# Reshaping an antibody against HipB, residue by residue

The antibody Fv in this study covers a surface built from both ends of the bacterial antitoxin HipB. The N-terminal segment and the helix after it offer a mix of hydrophobic and polar side chains, while a stretch near the C-terminus is rich in charges.

HipB sequence: MLITSPKQLGIYLRDVRRNQRRNQTKVGDIVGLKQTTVSKLERDPTSSSIESLMRLLSSLDLELHIQDKAVSREQAKLRDPDDW

Starting antibody: VH: QVQLLESGGKLVKPGGSLRLSCAASGFTFSYHDMIWIRQAPGKGLEWISYIDPNGSIAIYADSLMGRFTISRDNAKNSLYLQMNSLRTEDTAVYYCARYKYFELPDGNVVQGVAHWGQGTLVTVSS VL: DIVMTQSPLSLPVTPGEPASISCRSSQSLLTSDGKNFLEWYLQKPGQSPQLLIYLASNRYSGVPDRFSGSGSGTDFTLKISRVEAEDAGVYYCMQSLEVALTFGGGTKVEIK

Modelled complex:
């Protein structure tokens, strides 16, 4: 899934956690995050540190991929030229 | 040229099970998020499930109560929906759809469901 | 879940006249980067839904310019400047902010 805003990121993380049937306390405890920090990340990541975000991603078994926009767009055009 | 074709819809009794399939062509299936959406006769649209490109993340509408499982086989360009413990309220046309995110040359992001199959009718009745 | 409410439920329109459809969300769809995560769809009789407008105001490829979307936050509007016969069908708004997509109840546009 392409994430393009902080709010969308927070909501996506919440939805992943809920589908794993895990509460915020248990998710946070694994990686040293308070429940309130997990809650803030899910509602508004802009108020939290990158360290807290990376810990939450690790607890949810997620990873970040960073890609150049121009490269990503060229690859998408080559894969699915009718989309453009 | 993007084509999505659902199959497997039929009449089943309450409590039964049914597996829907969606054959994808005209695009690189393994790179795209996929969803199932349903529409009860004469009613509106209801999203029911999502799966990521490699099948590792699946998300479901709470209303399903764990009765449905989304899956994909990228080698066969196919999306699946396993439906168990079927109820009369599950009667609907089921659509397979590609959940499209891409950035346009102007920097805008398209979000939405631009490509839908024709749907397959599931009827749950005694 | 984010509840989407459309009005009117039914909209009879004379060809060549304007039409306007309202959509309200139970939560703001506006993010800090200025995007509104709201889409509009048309489902013509016997067809699958088709995307008209994405991110509240952008026309999808091939959509005529008589369709326009506006609004922000919780209140959104789809306008058809001059309705044509092929515009008949059910219009849906949809929020795309959450993975759990939710749709409005639909607005049936009928050509008189």
């Amino acid at each position: 899934m392409l994430i393009t805003s902080p709010k969308q990121l927070g909501i996506y993380l919440r939805d992943v956690r809920r589908n794993q049937r895990r509460n915020q306390t248990k998710v946070g405890d694994i990686v040293g995050l308070k429940q309130t920090t997990v809650s803030k990340l899910e509602r508004d990541p802009t108020s939290s540190s990158i360290e807290s975000l990376m810990r939450l991603l690790s607890s949810l078994d997620l990873e970040l991929h960073i890609q150049d926009k121009a490269v990503s767009r060229e690859q998408a055009k080559l894969r699915d030229p009718d989309d453009w | 040229q993007v084509q999505l074709l659902e199959s497997g819809g039929k009449l089943v009794k309450p409590g039964g099970s049914l597996r829907l399939s969606c054959a994808a062509s005209g695009f690189t299936f393994s790179y795209h998020d996929m969803i199932w959406i349903r529409q009860a006769p004469g009613k509106g649209l209801e999203w029911i499930s999502y799966i990521d490109p490699n099948g590792s993340i699946a998300i479901y509408a709470d209303s399903l109560m764990g009765r449905f499982t989304i899956s994909r086989d990228n080698a066969k360009n196919s999306l699946y929906l396993q439906m168990n413990s079927l109820r009369t309220e599950d009667t609907a046309v089921y659509y397979c759809a590609r959940y499209k995110y891409f950035e346009l040359p102007d920097g805008n992001v398209v979000q939405g469901v631009a490509h839908w199959g024709q749907g397959t009718l599931v009827t749950v009745s005694s | 879940d984010i509840v989407m409410t459309q009005s009117p439920l039914s909209l009879p329109v004379t060809p060549g006249e304007p039409a306007s459809i309202s959509c309200r969300s139970s939560q703001s769809l506006l993010t800090s980067d200025g995007k509104n995560f709201l889409e509009w769809y048309l489902q013509k009789p016997g067809q699958s839904p088709q995307l008209l407008i994405y991110l509240a105001s952008n026309r999808y490829s091939g959509v005529p310019d008589r369709f326009s979307g506006s609004g922000s936050g919780t209140d959104f509007t789809l306008k058809i400047s001059r309705v044509e016969a092929e515009d008949a069908g059910v219009y849906y708004c949809m929020q795309s902010l959450e993975v759990a997509l939710t749709f409005g109840g639909g607005t049936k546009v009928e050509i008189k």

None of these antibodies has been made or assayed, and all structures and binding effects are predictions. Antibody residues carry HC (heavy chain) or LC (light chain), and residues without a prefix belong to HipB. Numbering is sequential along each chain.

Each variant is built on the best design so far, called the template, and compared with it. Replacements carry forward only when their variant becomes the template.

## LC Asp33→His

What does histidine do at this CDR-L1 position?

Result: The variant is predicted to bind far worse. LC Asp33 only grazes Thr4 and Ser5, yet with a larger, mostly neutral ring there, the antibody cannot be placed reliably on HipB. Such light contacts do not explain so large a loss.

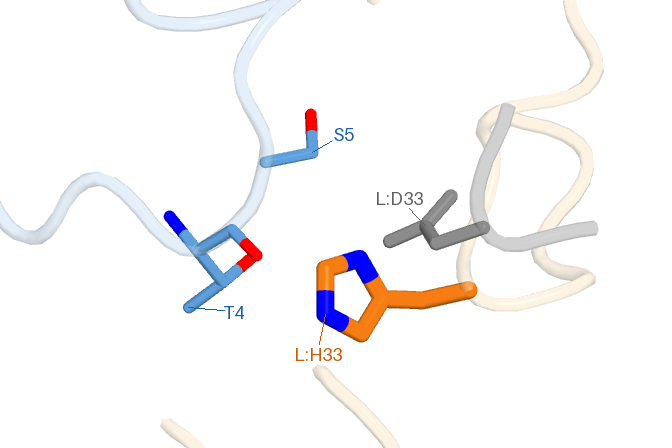
LC Asp33→His near Thr4 and Ser5, with the old side chain gray, the new one orange and HipB residues blue. Only one of the repeated predictions is pictured each time, with dashes for its possible hydrogen bonds; a bond that most other predictions lack is treated as absent in the text.

## LC Phe37→Tyr

How does adding a hydroxyl to this CDR-L1 ring affect binding?

Result: Predicted binding is far worse. LC Phe37 rests against Gln8, whereas the tyrosine variant has no dependable binding geometry. The hydroxyl may lack room or a hydrogen-bond partner.

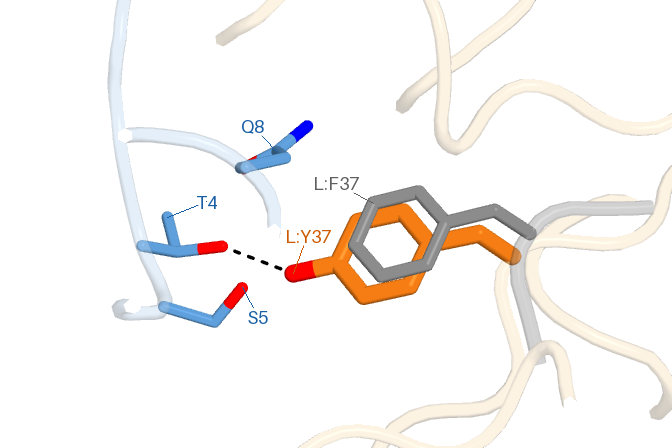
LC Phe37→Tyr beside Thr4, Ser5 and Gln8.

## HC Asn54→Ser and HC Glu103→Leu

What comes of pairing a smaller CDR-H2 residue with a hydrophobic one in CDR-H3?

Result: This variant is predicted to bind better and becomes the template. HC position 54 makes no lasting contact before or after. HC Glu103 forms a salt bridge with Lys69, while the leucine lies against Arg73, whose long side chain offers a partly hydrocarbon surface.

Elsewhere, HC Asp33 gains a hydrogen bond to the Met1 backbone, and HC Lys100 trades its salt bridge with Asp83 for a bond to that residue's backbone. Neither replacement can be credited alone.

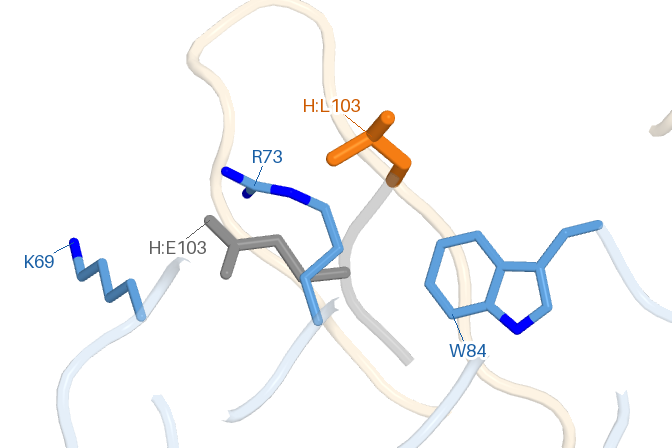
HC Glu103→Leu with Lys69, Arg73 and Trp84.

## LC Glu98→Asp

What happens when this CDR-L3 acid is shortened by one carbon?

Result: Binding is predicted to be better, and the aspartate joins the template. Both acids press against Ile11. In this model, the glutamate's salt bridge with Arg14 disappears and the aspartate sits near the similarly charged Asp15. Those changes look unfavorable, so the contacts leave the gain unexplained.

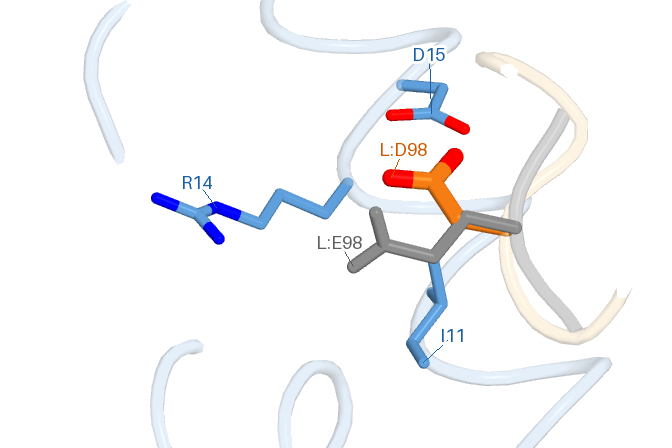
LC Glu98→Asp among Ile11, Arg14 and Asp15.

## LC Leu97→Tyr

How does a polar aromatic ring fare next door in CDR-L3?

Result: The antibody is predicted to bind far worse. LC Leu97 nestles against Lys7, Gln8 and Ile11 on the helix, and tyrosine leaves no trustworthy model of the complex. A long, flat side chain may fit poorly where a branched one sits.

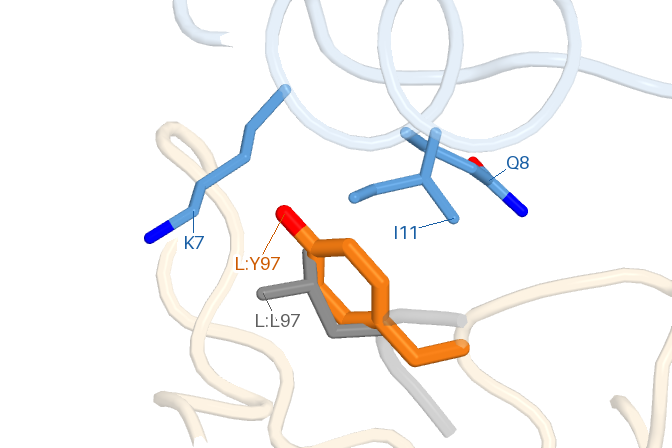
LC Leu97→Tyr facing Lys7, Gln8 and Ile11.

## LC Leu97→Phe

What about the same ring without its hydroxyl?

Result: Phenylalanine is also predicted to bind far worse. It keeps the contacts with Lys7, Gln8 and Ile11, while across the interface HC Thr28 loses its hydrogen bonds to Arg79 and Asp80. Taken with the tyrosine result, this suggests that the ring's bulk or shape is the difficulty.

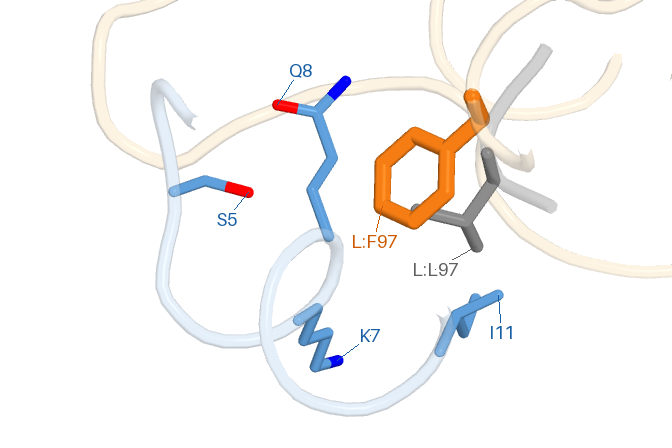
LC Leu97→Phe with Ser5, Lys7, Gln8 and Ile11.

## LC Lys35→Met

What follows from removing this CDR-L1 charge while keeping a long side chain?

Result: The prediction is for worse binding. Either residue only brushes Thr4, but the antibody shifts on HipB. HC Thr28 loses its bonds to Arg79 and Asp80 as CDR-H3 forms new salt bridges to Asp80 and Asp82. The lysine's effect may therefore be indirect.

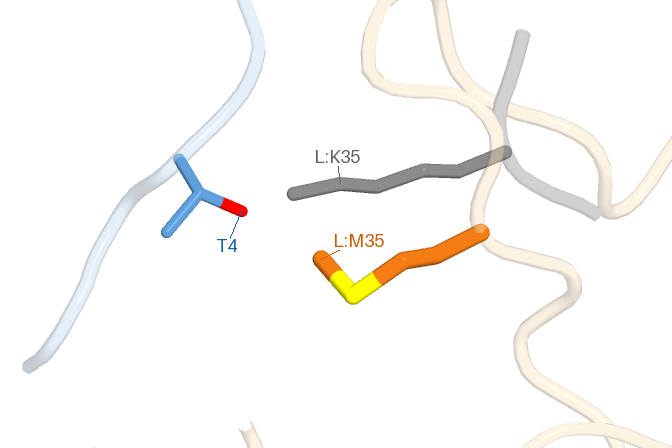
LC Lys35→Met near Thr4.

## HC Ala58→Gly and LC Ser96→Asp

How do a glycine in CDR-H2 and an acid in CDR-L3 work together?

Result: With both, the antibody is predicted to bind far worse. In the template, the HC Ala58 backbone hydrogen-bonds to Asn19 and LC Ser96 skims Gln8. The variant's placement is uncertain. A looser backbone or a poorly accommodated charge could be responsible, but their effects cannot be separated.

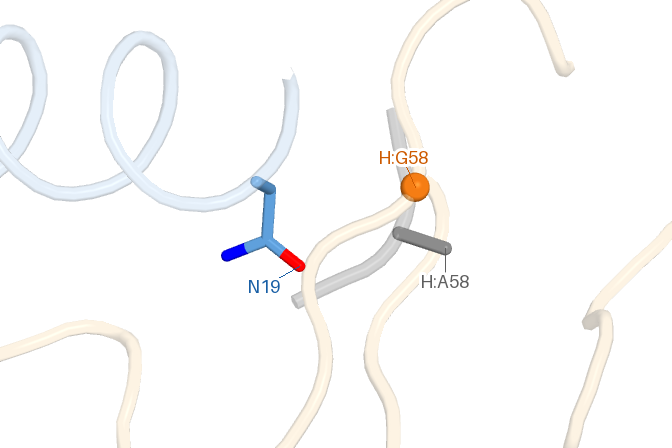
HC Ala58→Gly beside Asn19.

## LC Asp98→Gly

What if this CDR-L3 side chain is removed altogether?

Result: Glycine is predicted to bind worse. It removes the like-charge pairing with Asp15 but nearly loses touch with Ile11, and neighboring LC Leu97 comes away from Gln8. Covering the helix may matter more than relieving that repulsion.

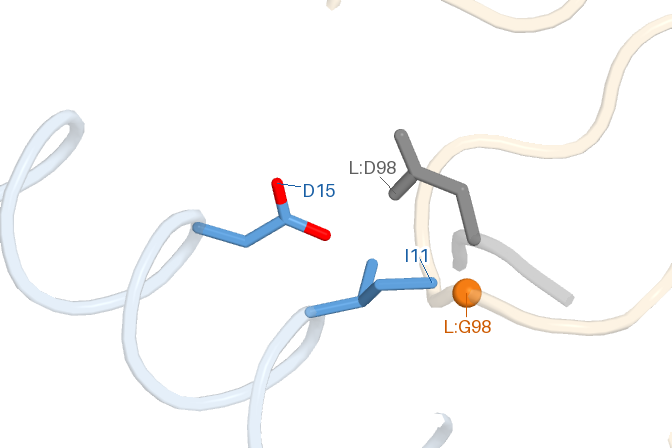
LC Asp98→Gly with Ile11 and Asp15.

## HC Tyr31→Arg and LC Lys35→Leu

What is the effect of adding a positive charge to CDR-H1 and removing one from CDR-L1?

Result: Predicted binding gets worse. Like the tyrosine, HC Arg31 leans on Arg79, and it adds a hydrogen bond through its backbone. LC Leu35 loses the faint contact with Thr4, and the antibody shifts position. Bringing arginines together may be costly, though either replacement could cause the decline.

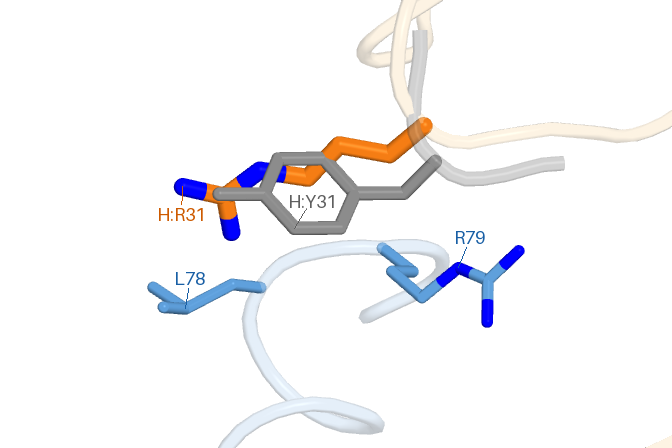
HC Tyr31→Arg next to Leu78 and Arg79.

## HC Tyr31→Gln

How does a neutral amide compare with this CDR-H1 ring?

Result: The glutamine variant is predicted to bind worse. It stays against Arg79 and hydrogen-bonds to it, but HC Thr28 loses its bonds to Arg79 and Asp80. An aromatic face is a good partner for arginine, and a new hydrogen bond may not make up for it.

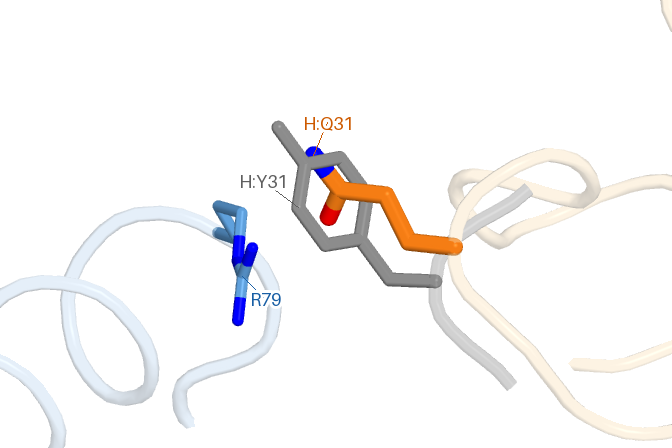
HC Tyr31→Gln beside Arg79.

## HC Tyr31→Gly

And with no side chain at that position?

Result: Again, the antibody is predicted to bind worse. Glycine scarcely reaches Arg79, and the contacts of HC Tyr50 with Tyr12 and HC Lys100 with Asp83 are lost. This fits the idea that the ring supplies useful surface against Arg79.

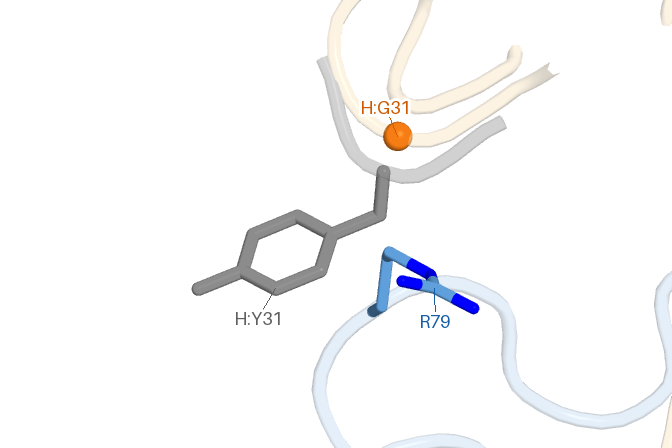
HC Tyr31→Gly beside Arg79.

## HC Gly112→Ala

What does an added methyl group do in CDR-H3?

Result: The variant is predicted to bind better and becomes the template. Neither residue makes sustained contact with HipB, but other contacts rearrange. HC Tyr50 gains a hydrogen bond to the Met1 backbone, HC Arg98 forms a salt bridge with Asp80, and HC Lys100 settles against that same acid.

Alanine restricts backbone freedom, so it may favor a useful loop shape. HC Thr28 loses its bonds here too, which cautions against blaming earlier setbacks on that loss alone.

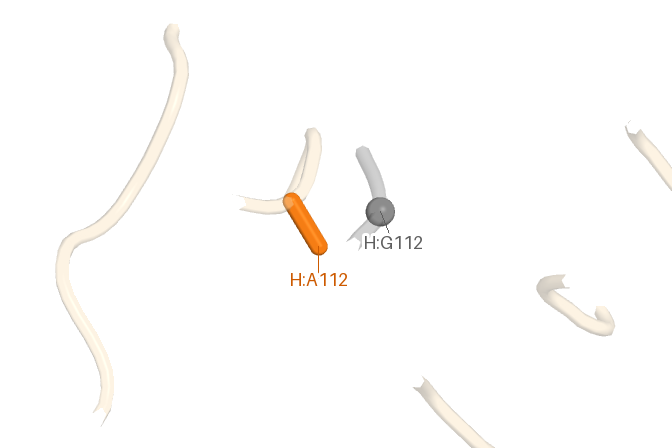
HC Gly112→Ala, with no HipB residue close enough to draw.

## HC Gly107→Asn

How does another CDR-H3 glycine respond to gaining a side chain?

Result: Predicted binding is about the same, and the template keeps its glycine. Both residues hydrogen-bond to Arg73 through their backbone, which may be why the side chain makes little difference.

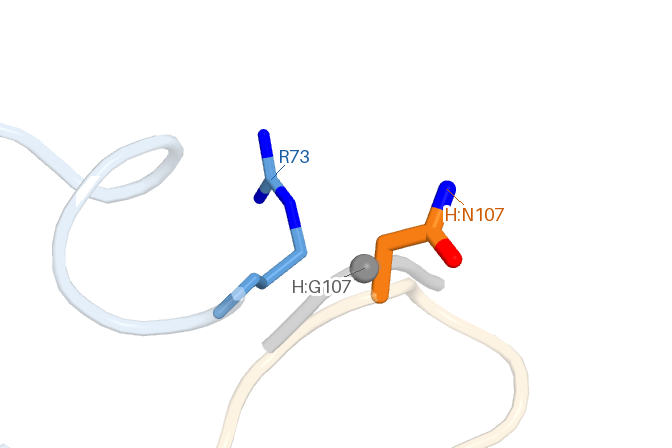
HC Gly107→Asn near Arg73.

## LC Val99→Asn and LC Ala100→Ile

What happens when one CDR-L3 residue turns polar and its neighbor grows?

Result: The pair is predicted to bind far worse. LC Val99 touches Met1 and Tyr12, but asparagine keeps only Met1. LC Ile100 presses on Asp15, which alanine only grazes. HC Tyr50's bond to Met1 and HC Tyr99's contact with it also vanish. Polarity on a hydrophobic patch and hydrocarbon against an acid are both plausible costs, and neither is isolated here.

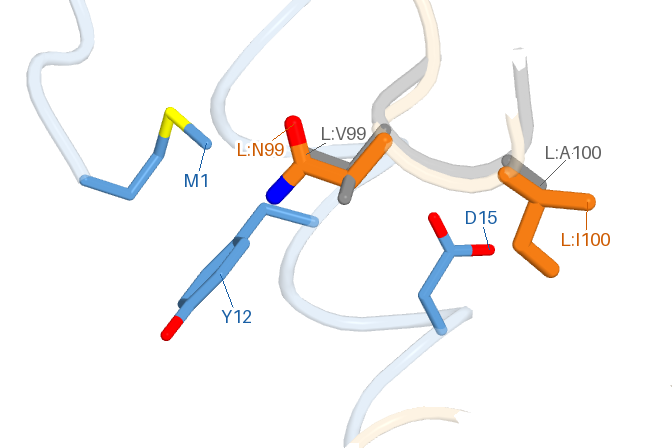
LC Val99→Asn and LC Ala100→Ile with Met1, Tyr12 and Asp15.

## LC Phe37→Val

How does a smaller hydrophobic residue serve at this CDR-L1 position?

Result: Valine is predicted to bind worse. It hardly reaches Gln8, against which the ring rests. Since tyrosine also fares poorly, the site seems to need phenylalanine's reach without an added polar tip.

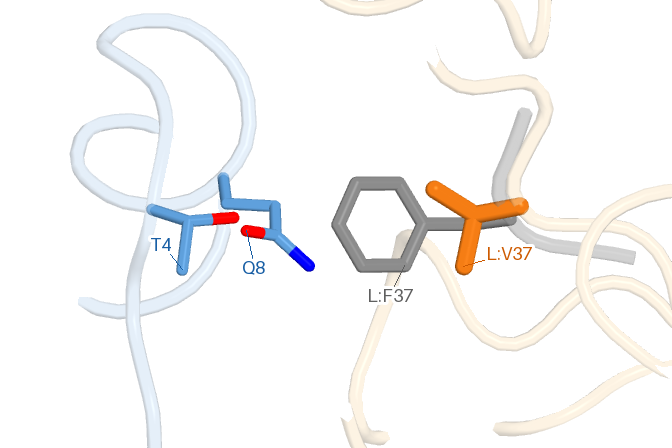
LC Phe37→Val near Thr4 and Gln8.

## HC Tyr101→Leu

What changes when this CDR-H3 ring becomes a branched hydrocarbon?

Result: Worse binding is predicted. HC Tyr101 lies against Ala76, Arg79 and Asp80, hydrogen-bonding to Arg79 and, through its backbone, to Asp80. Leucine touches Trp84 instead, and the HC Arg98 salt bridge with Asp80 breaks, although HC Thr28 regains its bonds. Tyrosine's mix of broad surface and polarity appears to suit this charged patch.

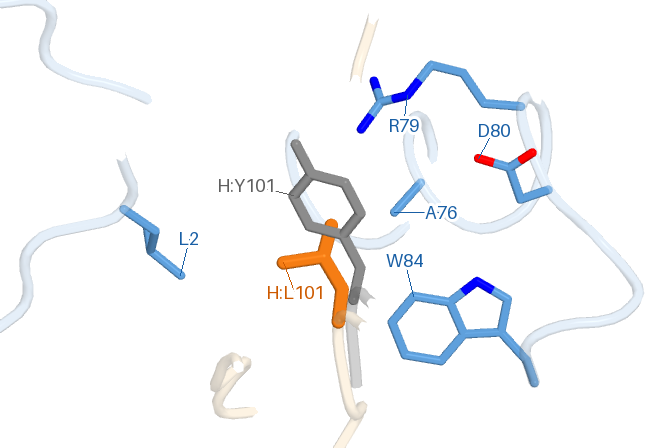
HC Tyr101→Leu with Leu2, Ala76, Arg79, Asp80 and Trp84.

## The resulting antibody

The best design overall combines HC Asn54→Ser, HC Glu103→Leu, HC Gly112→Ala and LC Glu98→Asp. It is predicted to bind far better than the starting antibody, and its interface is modelled with confidence.

Final sequence: VH: QVQLLESGGKLVKPGGSLRLSCAASGFTFSYHDMIWIRQAPGKGLEWISYIDPSGSIAIYADSLMGRFTISRDNAKNSLYLQMNSLRTEDTAVYYCARYKYFLLPDGNVVQAVAHWGQGTLVTVSS VL: DIVMTQSPLSLPVTPGEPASISCRSSQSLLTSDGKNFLEWYLQKPGQSPQLLIYLASNRYSGVPDRFSGSGSGTDFTLKISRVEAEDAGVYYCMQSLDVALTFGGGTKVEIK

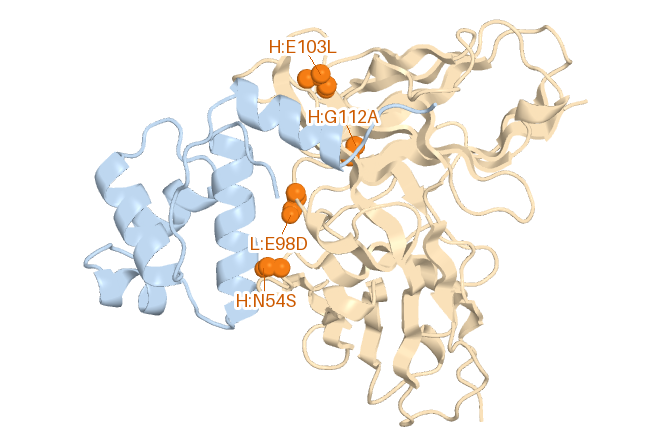
The whole final complex, with HipB pale blue, the antibody pale orange and side chains that differ from the start as orange spheres.

## What HipB wants from a binder

At HipB's N-terminal end, the predictions favor closely fitted hydrophobic side chains: LC Phe37 on Gln8, LC Leu97 across Lys7, Gln8 and Ile11, and probably LC Val99 on Met1 and Tyr12. A short acid is preferred at LC position 98, which covers Ile11 and, in the final model, does form a salt bridge with Arg14. HC Asp33 and HC Tyr50 hold the Met1 backbone.

Near the C-terminus, they favor tyrosines at HC positions 31 and 101 against Arg79, with HC Arg98 and HC Lys100 meeting Asp80. HC Ala112 appears to help indirectly. HC Leu103 on Arg73 is supported only in combination with HC Ser54.

The predictions argue against aromatic rings at LC position 97, enlarging or shrinking LC Phe37, and glycine at HC position 31 or LC position 98. They also favor keeping LC Asp33 and LC Lys35, even though both make little contact with HipB.